Q: The target is a winged helix-turn-helix domain-containing protein from Microbacteriaceae.

Target sequence: MHDAISGTSRLITLRFLLENPGSTRTQLVEGSGLTPSTARIVLRELEELGYVEADVTGDRNGRPVHYAARRDVLTDDLTAFVAWMLR

Starting minibinder: SILIAIIEALEIVLEVVKDSGASDDEIRKILDEVFDEKKEYMSDEDFELAKDLAKLIVDLILDESESTDEMIKMLEKVIKRLKEELNQ

Modelled complex:
Amino acid sequence: MHDAISGTSRLITLRFLLENPGSTRTQLVEGSGLTPSTARIVLRELEELGYVEADVTGDRNGRPVHYAARRDVLTDDLTAFVAWMLR
Amino acid sequence: SILIAIIEALEIVLEVVKDSGASDDEIRKILDEVFDEKKEYMSDEDFELAKDLAKLIVDLILDESESTDEMIKMLEKVIKRLKEELNQ
């Protein structure tokens, strides 16, 4: 059985943020076709793993968070990333 | 299966780069051709994930490398590490 979050959703999110650094969760949803709940879950997972960084300088309740993919982390940890994606 | 497909594709890219120093466009074309051959041996879901992930790996390597020699070293490092993951 596949997890609720597929490797495709994770890859879509990373590629979108590599091409569109500084995007919000809303921009990701609009540009990728992911559901809002999937986007939220994937962004949290990627941030926790260090593959995505979030700009937290603003008020989270009143302003959206902007995300960027960490190319350096992905390149250095590529095998761990691939293993995580294939889980 | 997915990991094996990725490793095999990267090994073909590495061999071509070592032989001739292929351009970015040639490398992407090689990936498409390699995965076209694998399509009948994989489920549609596995095929799309393996192909998309191999392309992402190559894109990251191409963006990071500043020379053909550096690209070769990065490809060798990634292939070695993926093979280690396969053996776990």

A: All structures and binding effects described here come from computational prediction, not from experiment.

Q: What does I57V/L60A do in the first trial?

A: It is predicted to impair binding, and the start is kept. On the binder's third helix, Ile57 rests against the target's Leu78 and Val82, while Leu60 grazes its Leu74 and nearby residues. The variant has no reliable placement, perhaps because shorter side chains underfill this hydrophobic surface.

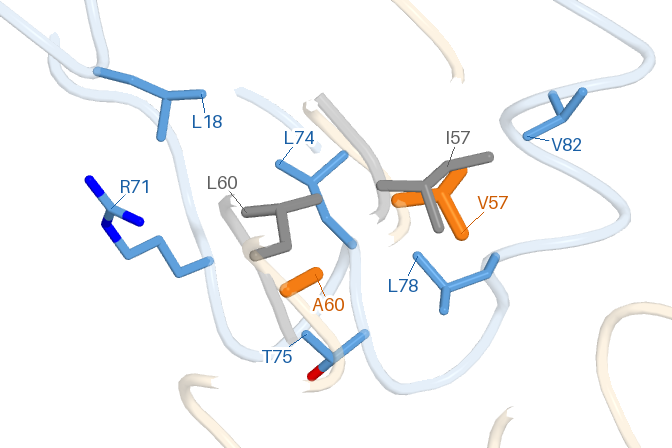
I57V/L60A near the target's Leu74, Leu78 and Val82, with old side chains gray, new ones orange and target residues blue. Throughout, dashed lines are the polar contacts of just the one model drawn; the discussion ignores those that don't recur across predictions.

Q: What about D52F/D63V?

A: This pair is predicted to destabilize the complex and is dropped. Binder Asp52 lies against the target's Leu11, and Asp63 forms a salt bridge with its Arg71. With both made hydrophobic, the binding geometry is uncertain, so the cause stays open.

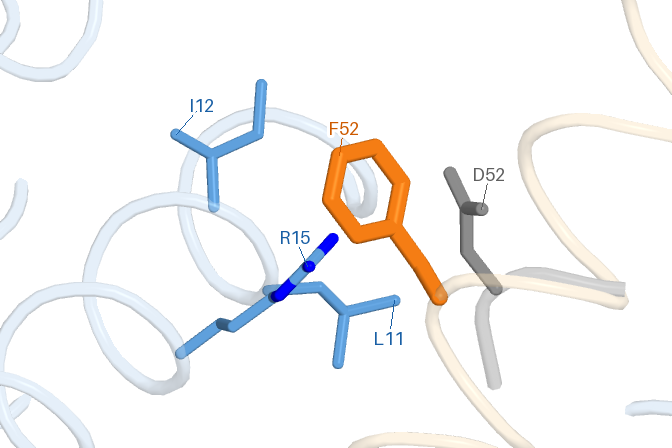
D52F beside the target's Leu11, Ile12 and Arg15.

Q: And E45P/L56V?

A: Binding is predicted to be impaired, so the start stays. Binder Glu45 hydrogen-bonds to the target's His2, and Leu56 contacts its Leu11, Arg15 and Phe81. No dependable arrangement emerges afterward. Proline cannot make that side-chain bond, and valine has less reach; either could matter.

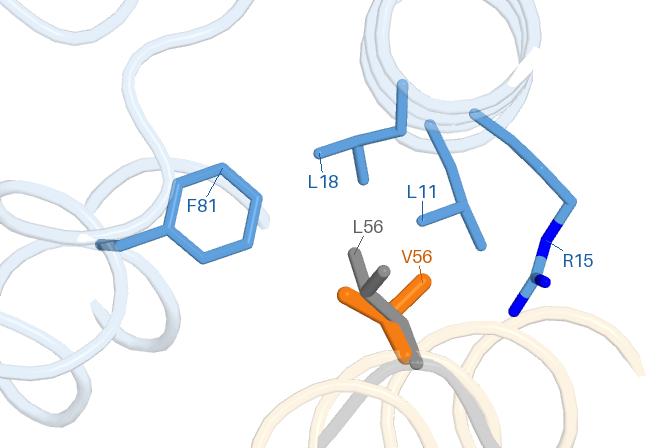
L56V overlaid on the earlier pose, near the target's Leu11, Arg15 and Phe81.

Q: How does L49F/E66K fare?

A: It is predicted to stabilize the complex greatly and becomes the best design so far. Leu49, on the binder's third helix, touches the target's Gly7 and Leu86; Phe49 spreads over Gly7, Thr8, Leu11 and Met85. Glycine plausibly leaves room for a ring. Binder loop position 66 makes no lasting contact either way, though its contribution is not tested separately.

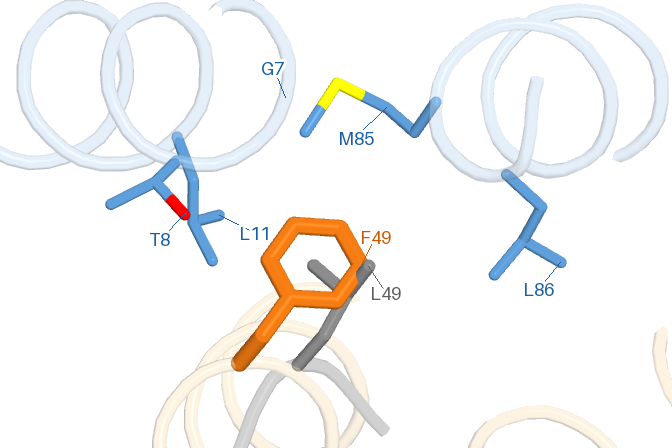
L49F among the target's Gly7, Thr8, Leu11, Met85 and Leu86.

Q: What follows from adding L3A/D63N?

A: The pair is predicted to improve binding substantially and is carried forward. Position 3, on the binder's first helix, only brushes the target's Leu86 before and after. Asn63 stays against the target's Arg71 without the salt bridge, and binder Glu85 gains contact with target Ala83. These shifts do not readily explain so large a gain.

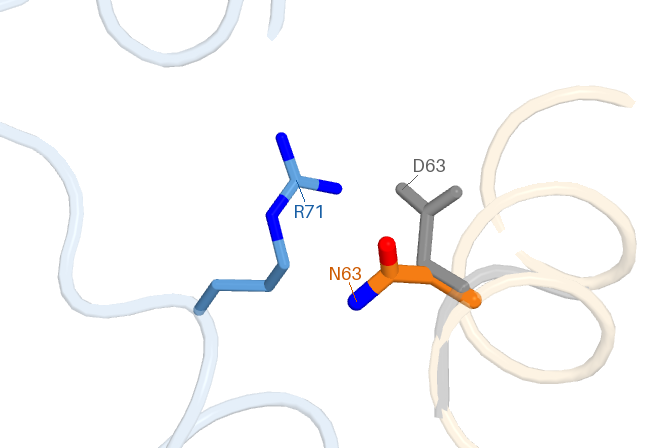
D63N next to the target's Arg71.

Q: What happens with D52N/L56H?

A: They are predicted to destabilize the complex severely and are discarded. Both original binder residues lean on the target's Leu11, and Leu56 also meets its Phe81. The variant cannot be placed with confidence; polar histidine may suit that greasy patch poorly.

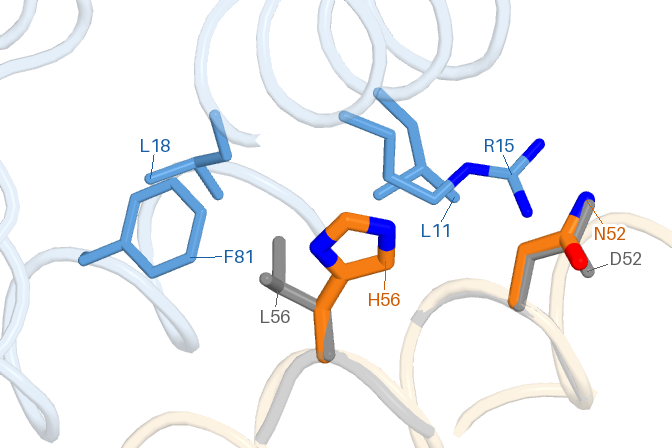
D52N/L56H overlaid on the earlier pose, near the target's Leu11, Arg15 and Phe81.

Q: And N63G/V78H?

A: Predicted binding is essentially unchanged, and the pair is not adopted. Gly63 gives up the target's Arg71, while His78, on the binder's fourth helix, touches target Leu78 as valine does. New contacts from that helix to the target's Thr79 and Ala83 may offset the loss.

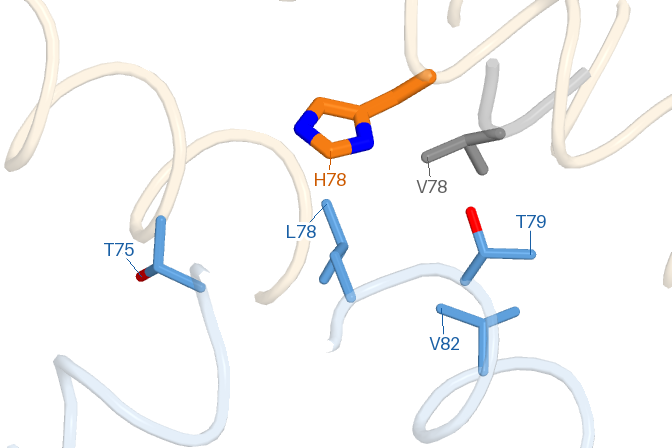
V78H facing the target's Thr75, Leu78, Thr79 and Val82.

Q: What does A22P/L56F do?

A: It is predicted to stabilize the complex, giving a new best design so far. Binder Phe56 retains leucine's contacts with the target's Leu11 and Phe81 and adds Leu14, Arg15, Leu18 and Leu74. The ring seems to fill a largely hydrophobic pocket. Binder loop position 22 stays off the interface, but proline could contribute indirectly.

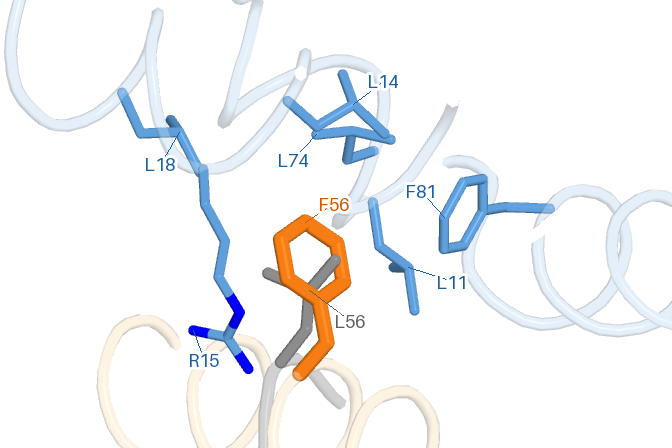
L56F among the target's Leu11, Leu14, Arg15, Leu18, Leu74 and Phe81.

Q: How about I6F/D24L/R81E?

A: Together they are predicted to impair binding and are set aside. Binder Phe6 reaches the target's Val82 and Leu86, which isoleucine hardly contacts, and position 24 remains uninvolved. Glu81 hydrogen-bonds to target Thr79 but loses arginine's contact with Ala83. Possibly outweighing the gains, the binder's third helix loses its contacts with target Leu74 and Arg71 and a salt bridge to Arg15.

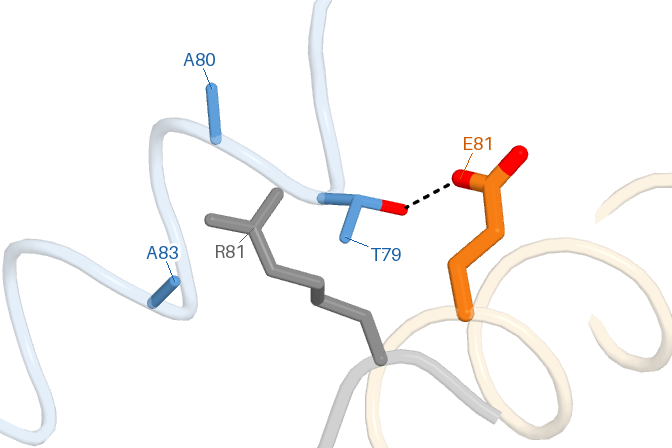
R81E near the target's Thr79, Ala80 and Ala83.

Q: What comes of F56Q/M74E/V78I?

A: The set is predicted to impair binding sharply and is not kept. Binder Phe56 fills the pocket, Met74 skims the target's Thr75 and Leu78, and Val78 meets its Leu78 and Val82. The variant finds no convincing position. Replacing the ring with polar glutamine is a likely cause, though not isolated.

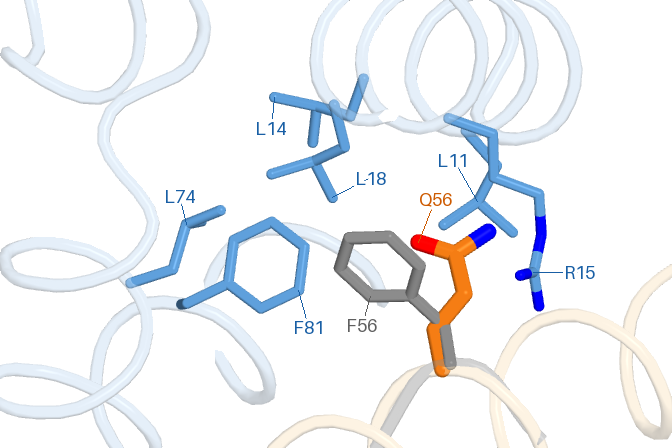
F56Q overlaid on the earlier pose, near the target's Leu11, Leu18, Leu74 and Phe81.

Q: And N63E/K77Y?

A: These are predicted to destabilize the complex markedly and are dropped. Binder Glu63 turns a simple contact with the target's Arg71 into a salt bridge, while position 77 still only grazes its Thr79. Packing against target Leu74, Val82 and Ala83 diminishes, suggesting that the charge pair cannot make up for a looser fit.

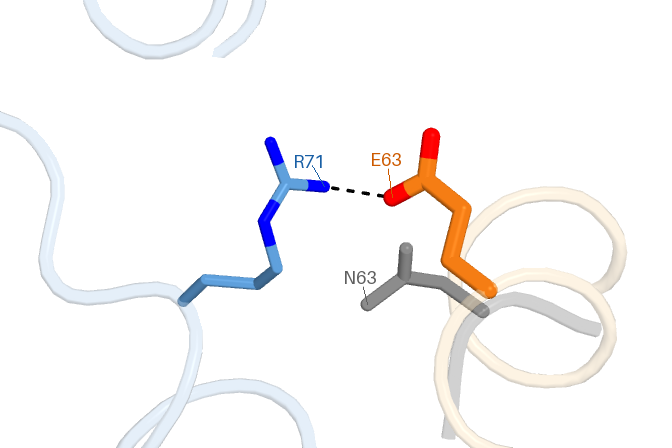
N63E beside the target's Arg71.

Q: What is the result of E64R/V78F/R81E?

A: The trio is predicted to improve binding and becomes the best design so far. Binder Glu64 sits near the target's like-charged Asp76; Arg64 instead forms salt bridges with Asp72 and Asp76 and hydrogen-bonds to Asp72's backbone. Binder Phe78 adds target Thr79 to valine's contacts, and Glu81 hydrogen-bonds to that threonine. Charge matching and fuller packing probably help, but R81E also appears in a losing trial, so its own value is unclear.

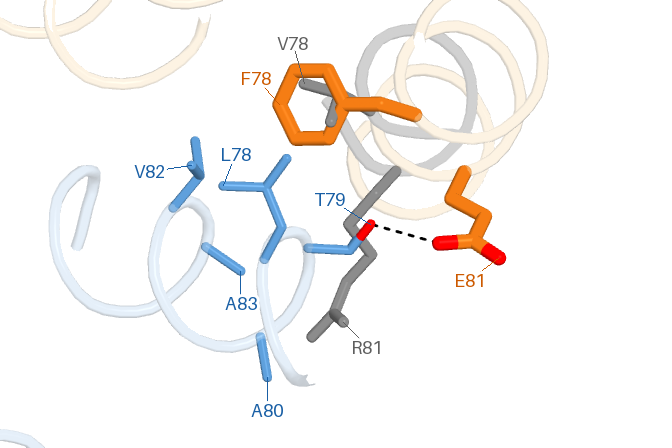
V78F/R81E against the target's Leu78, Thr79, Val82 and Ala83.

Q: What about F49D/L53S/F78W?

A: A large destabilization of the complex is predicted, so none is kept. Binder Phe49 and Leu53 cover the target's Leu11 and its surroundings, and Phe78 covers its Leu78, Thr79 and Val82. The variant has no trustworthy placement, plausibly because aspartate and serine strip away hydrophobic packing.

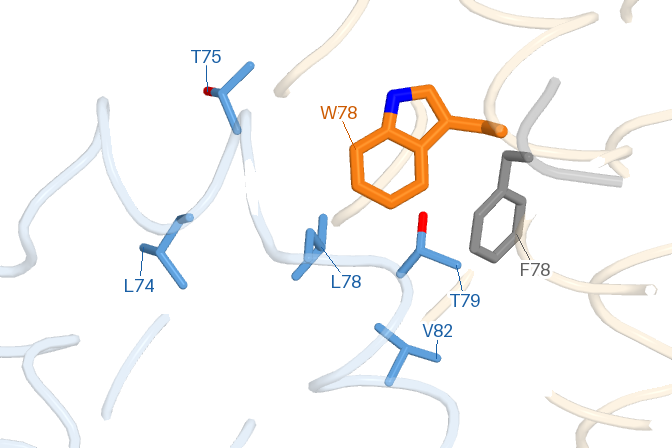
F78W near the target's Leu78, Thr79 and Val82.

Q: And F49R/F78W/E81K?

A: This is predicted to impair binding heavily and is also dropped. Binder Arg49 abandons the target's Gly7, Thr8 and Leu11, merely brushing Met85 and Leu86. Of phenylalanine's partners, Trp78 keeps only target Leu78, and Lys81 loses the hydrogen bond to Thr79. All the mutated positions lose contact, so the blame may be shared.

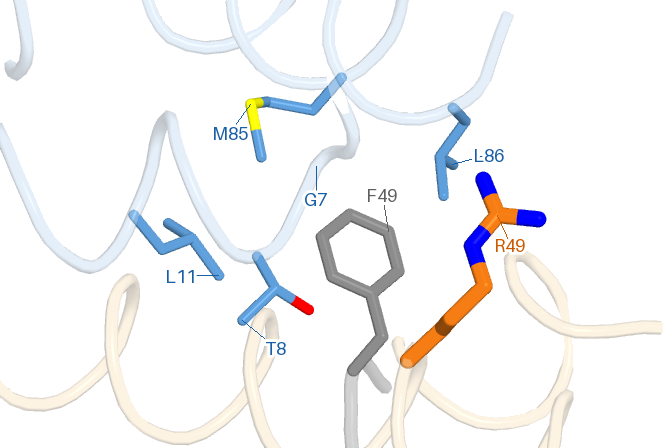
F49R near the target's Gly7, Thr8, Leu11, Met85 and Leu86.

Q: How does D52E/L60F/R64K turn out?

A: It is predicted to destabilize the complex considerably, leaving the best design so far in place. Binder Glu52 loses the backbone hydrogen bond that residue 52 makes to the target's Arg15. Lys64, although positive, loses arginine's salt bridges. Phe60 extends beyond target Leu74 to Arg71, Thr75 and Leu78, but may crowd its neighbors: binder Phe56, Ile57 and Ile61 all lose contacts.

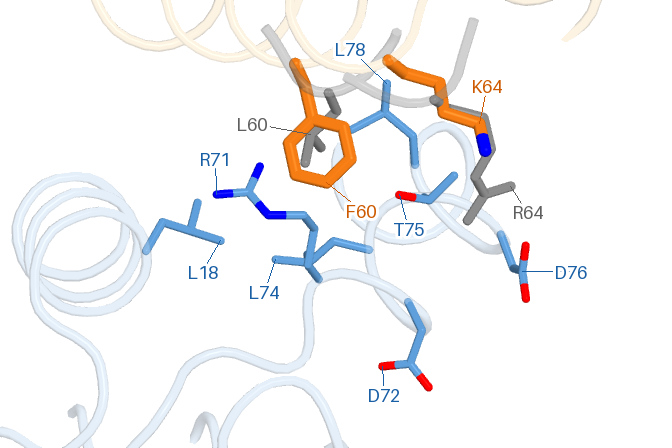
L60F/R64K near the target's Asp72, Leu74, Thr75, Asp76 and Leu78.

Q: What does A3M/L60G/R64N do?

A: Binding is predicted to be strongly impaired, and the set is discarded. Binder Ala3 hardly meets the target, whereas Leu60 contacts its Leu74 and Arg64 pairs with its aspartates. The variant's position is unresolved. Glycine removes packing and tends to weaken helices, and asparagine lacks the charge; both may contribute.

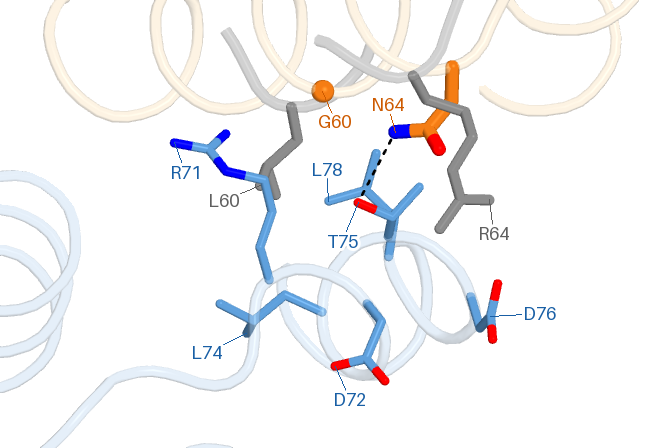
L60G/R64N near the target's Asp72, Leu74, Thr75 and Asp76.

Q: And F49H/N63H/R64T?

A: They are predicted to destabilize the complex and are not retained. Binder His49 trades phenylalanine's broad packing for a hydrogen bond to the target's Met85 backbone. His63 nearly leaves target Arg71, and Thr64 hydrogen-bonds to that arginine in place of the salt bridges. The new bonds apparently fail to repay the losses.

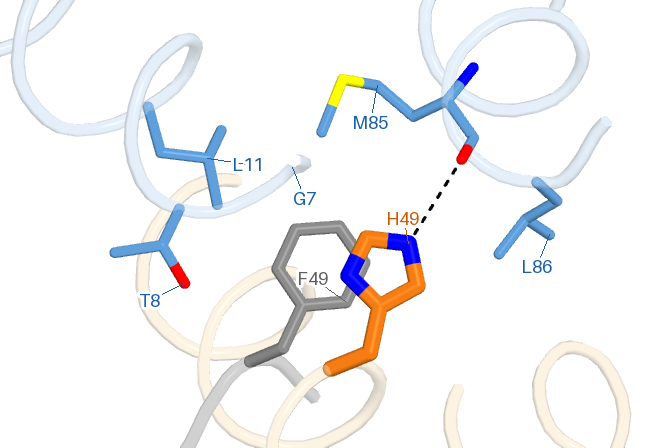
F49H beside the target's Gly7, Leu11 and Met85.

Q: What happens with L53M/L60F?

A: The pair is predicted to impair binding greatly and is dropped. Binder Met53 keeps the target's Leu11 and exchanges Leu86 for Val82 and Met85. Phe60 adds target Thr75 and Leu78, yet binder Phe56 again loses Leu74, and Ile57 loses Leu78. That repetition hints at crowding by Phe60, although it is never tried alone.

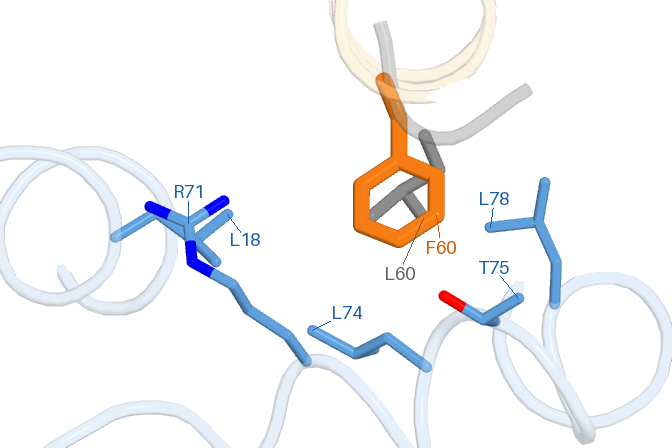
L60F among the target's Leu74, Thr75 and Leu78.

Q: How about F56Y/R64H/F78Y?

A: These are predicted to destabilize the complex substantially and are not adopted. Binder Tyr56 gains the target's Leu78 but loses Leu18 and Leu74, and His64 retains only Thr75. Binder Tyr78 hydrogen-bonds to that threonine's backbone while losing Thr79 and Val82. The added hydroxyls may shift both rings, compounding the loss of the salt bridges.

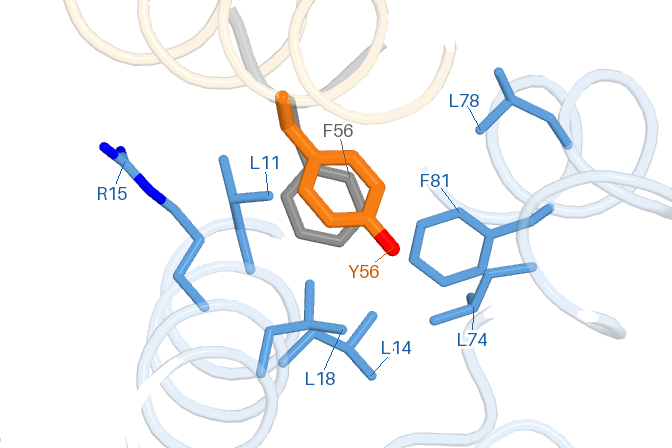
F56Y among the target's Leu11, Leu14, Arg15, Leu18, Leu74, Leu78 and Phe81.

Q: Which design is best overall?

A: The one carrying L3A/A22P/L49F/L56F/D63N/E64R/E66K/V78F/R81E. It is predicted to bind far better than the start, with a confidently modelled interface.

Final sequence: SIAIAIIEALEIVLEVVKDSGPSDDEIRKILDEVFDEKKEYMSDEDFEFAKDLAKFIVDLILNRSKSTDEMIKMLEKFIKELKEELNQ

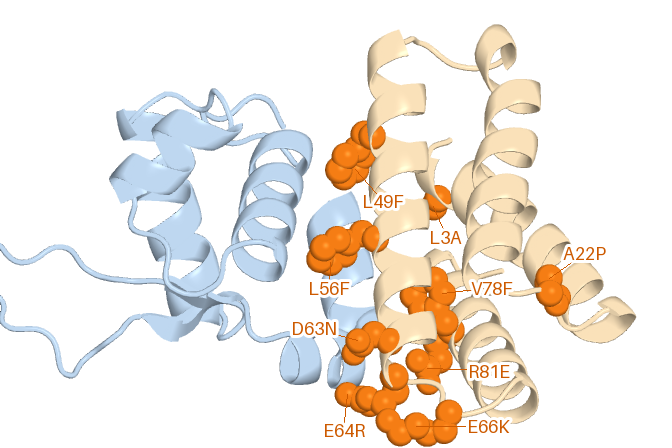
The final complex, with the target pale blue, the binder pale orange and side chains differing from the start as orange spheres.

Q: What does this target want from a binder?

A: The predictions favor hydrophobic packing from the binder's third and fourth helices, though mutations tested in groups leave individual credit uncertain. They favor Phe49 over the target's Gly7 and Met85, Phe56 between its Leu11, Leu74 and Phe81, and Phe78 against its Leu78 and Val82. Around those rings, the binder's aliphatic Leu53, Ile57, Leu60, Ile61 and Leu82 complete the surface.

Among polar positions, they favor binder Arg64 facing the target's Asp72 and Asp76, and neutral Asn63 beside its Arg71. Binder Asp52 and Glu81 supply hydrogen bonds to target Arg15 and Thr79.

The predictions argue against polar or charged residues at binder positions 49 and 56, shrinking or enlarging Leu60, tryptophan or tyrosine at 78, and replacing Arg64. An extra hydrogen bond or salt bridge does not appear worth the loss of hydrophobic fit.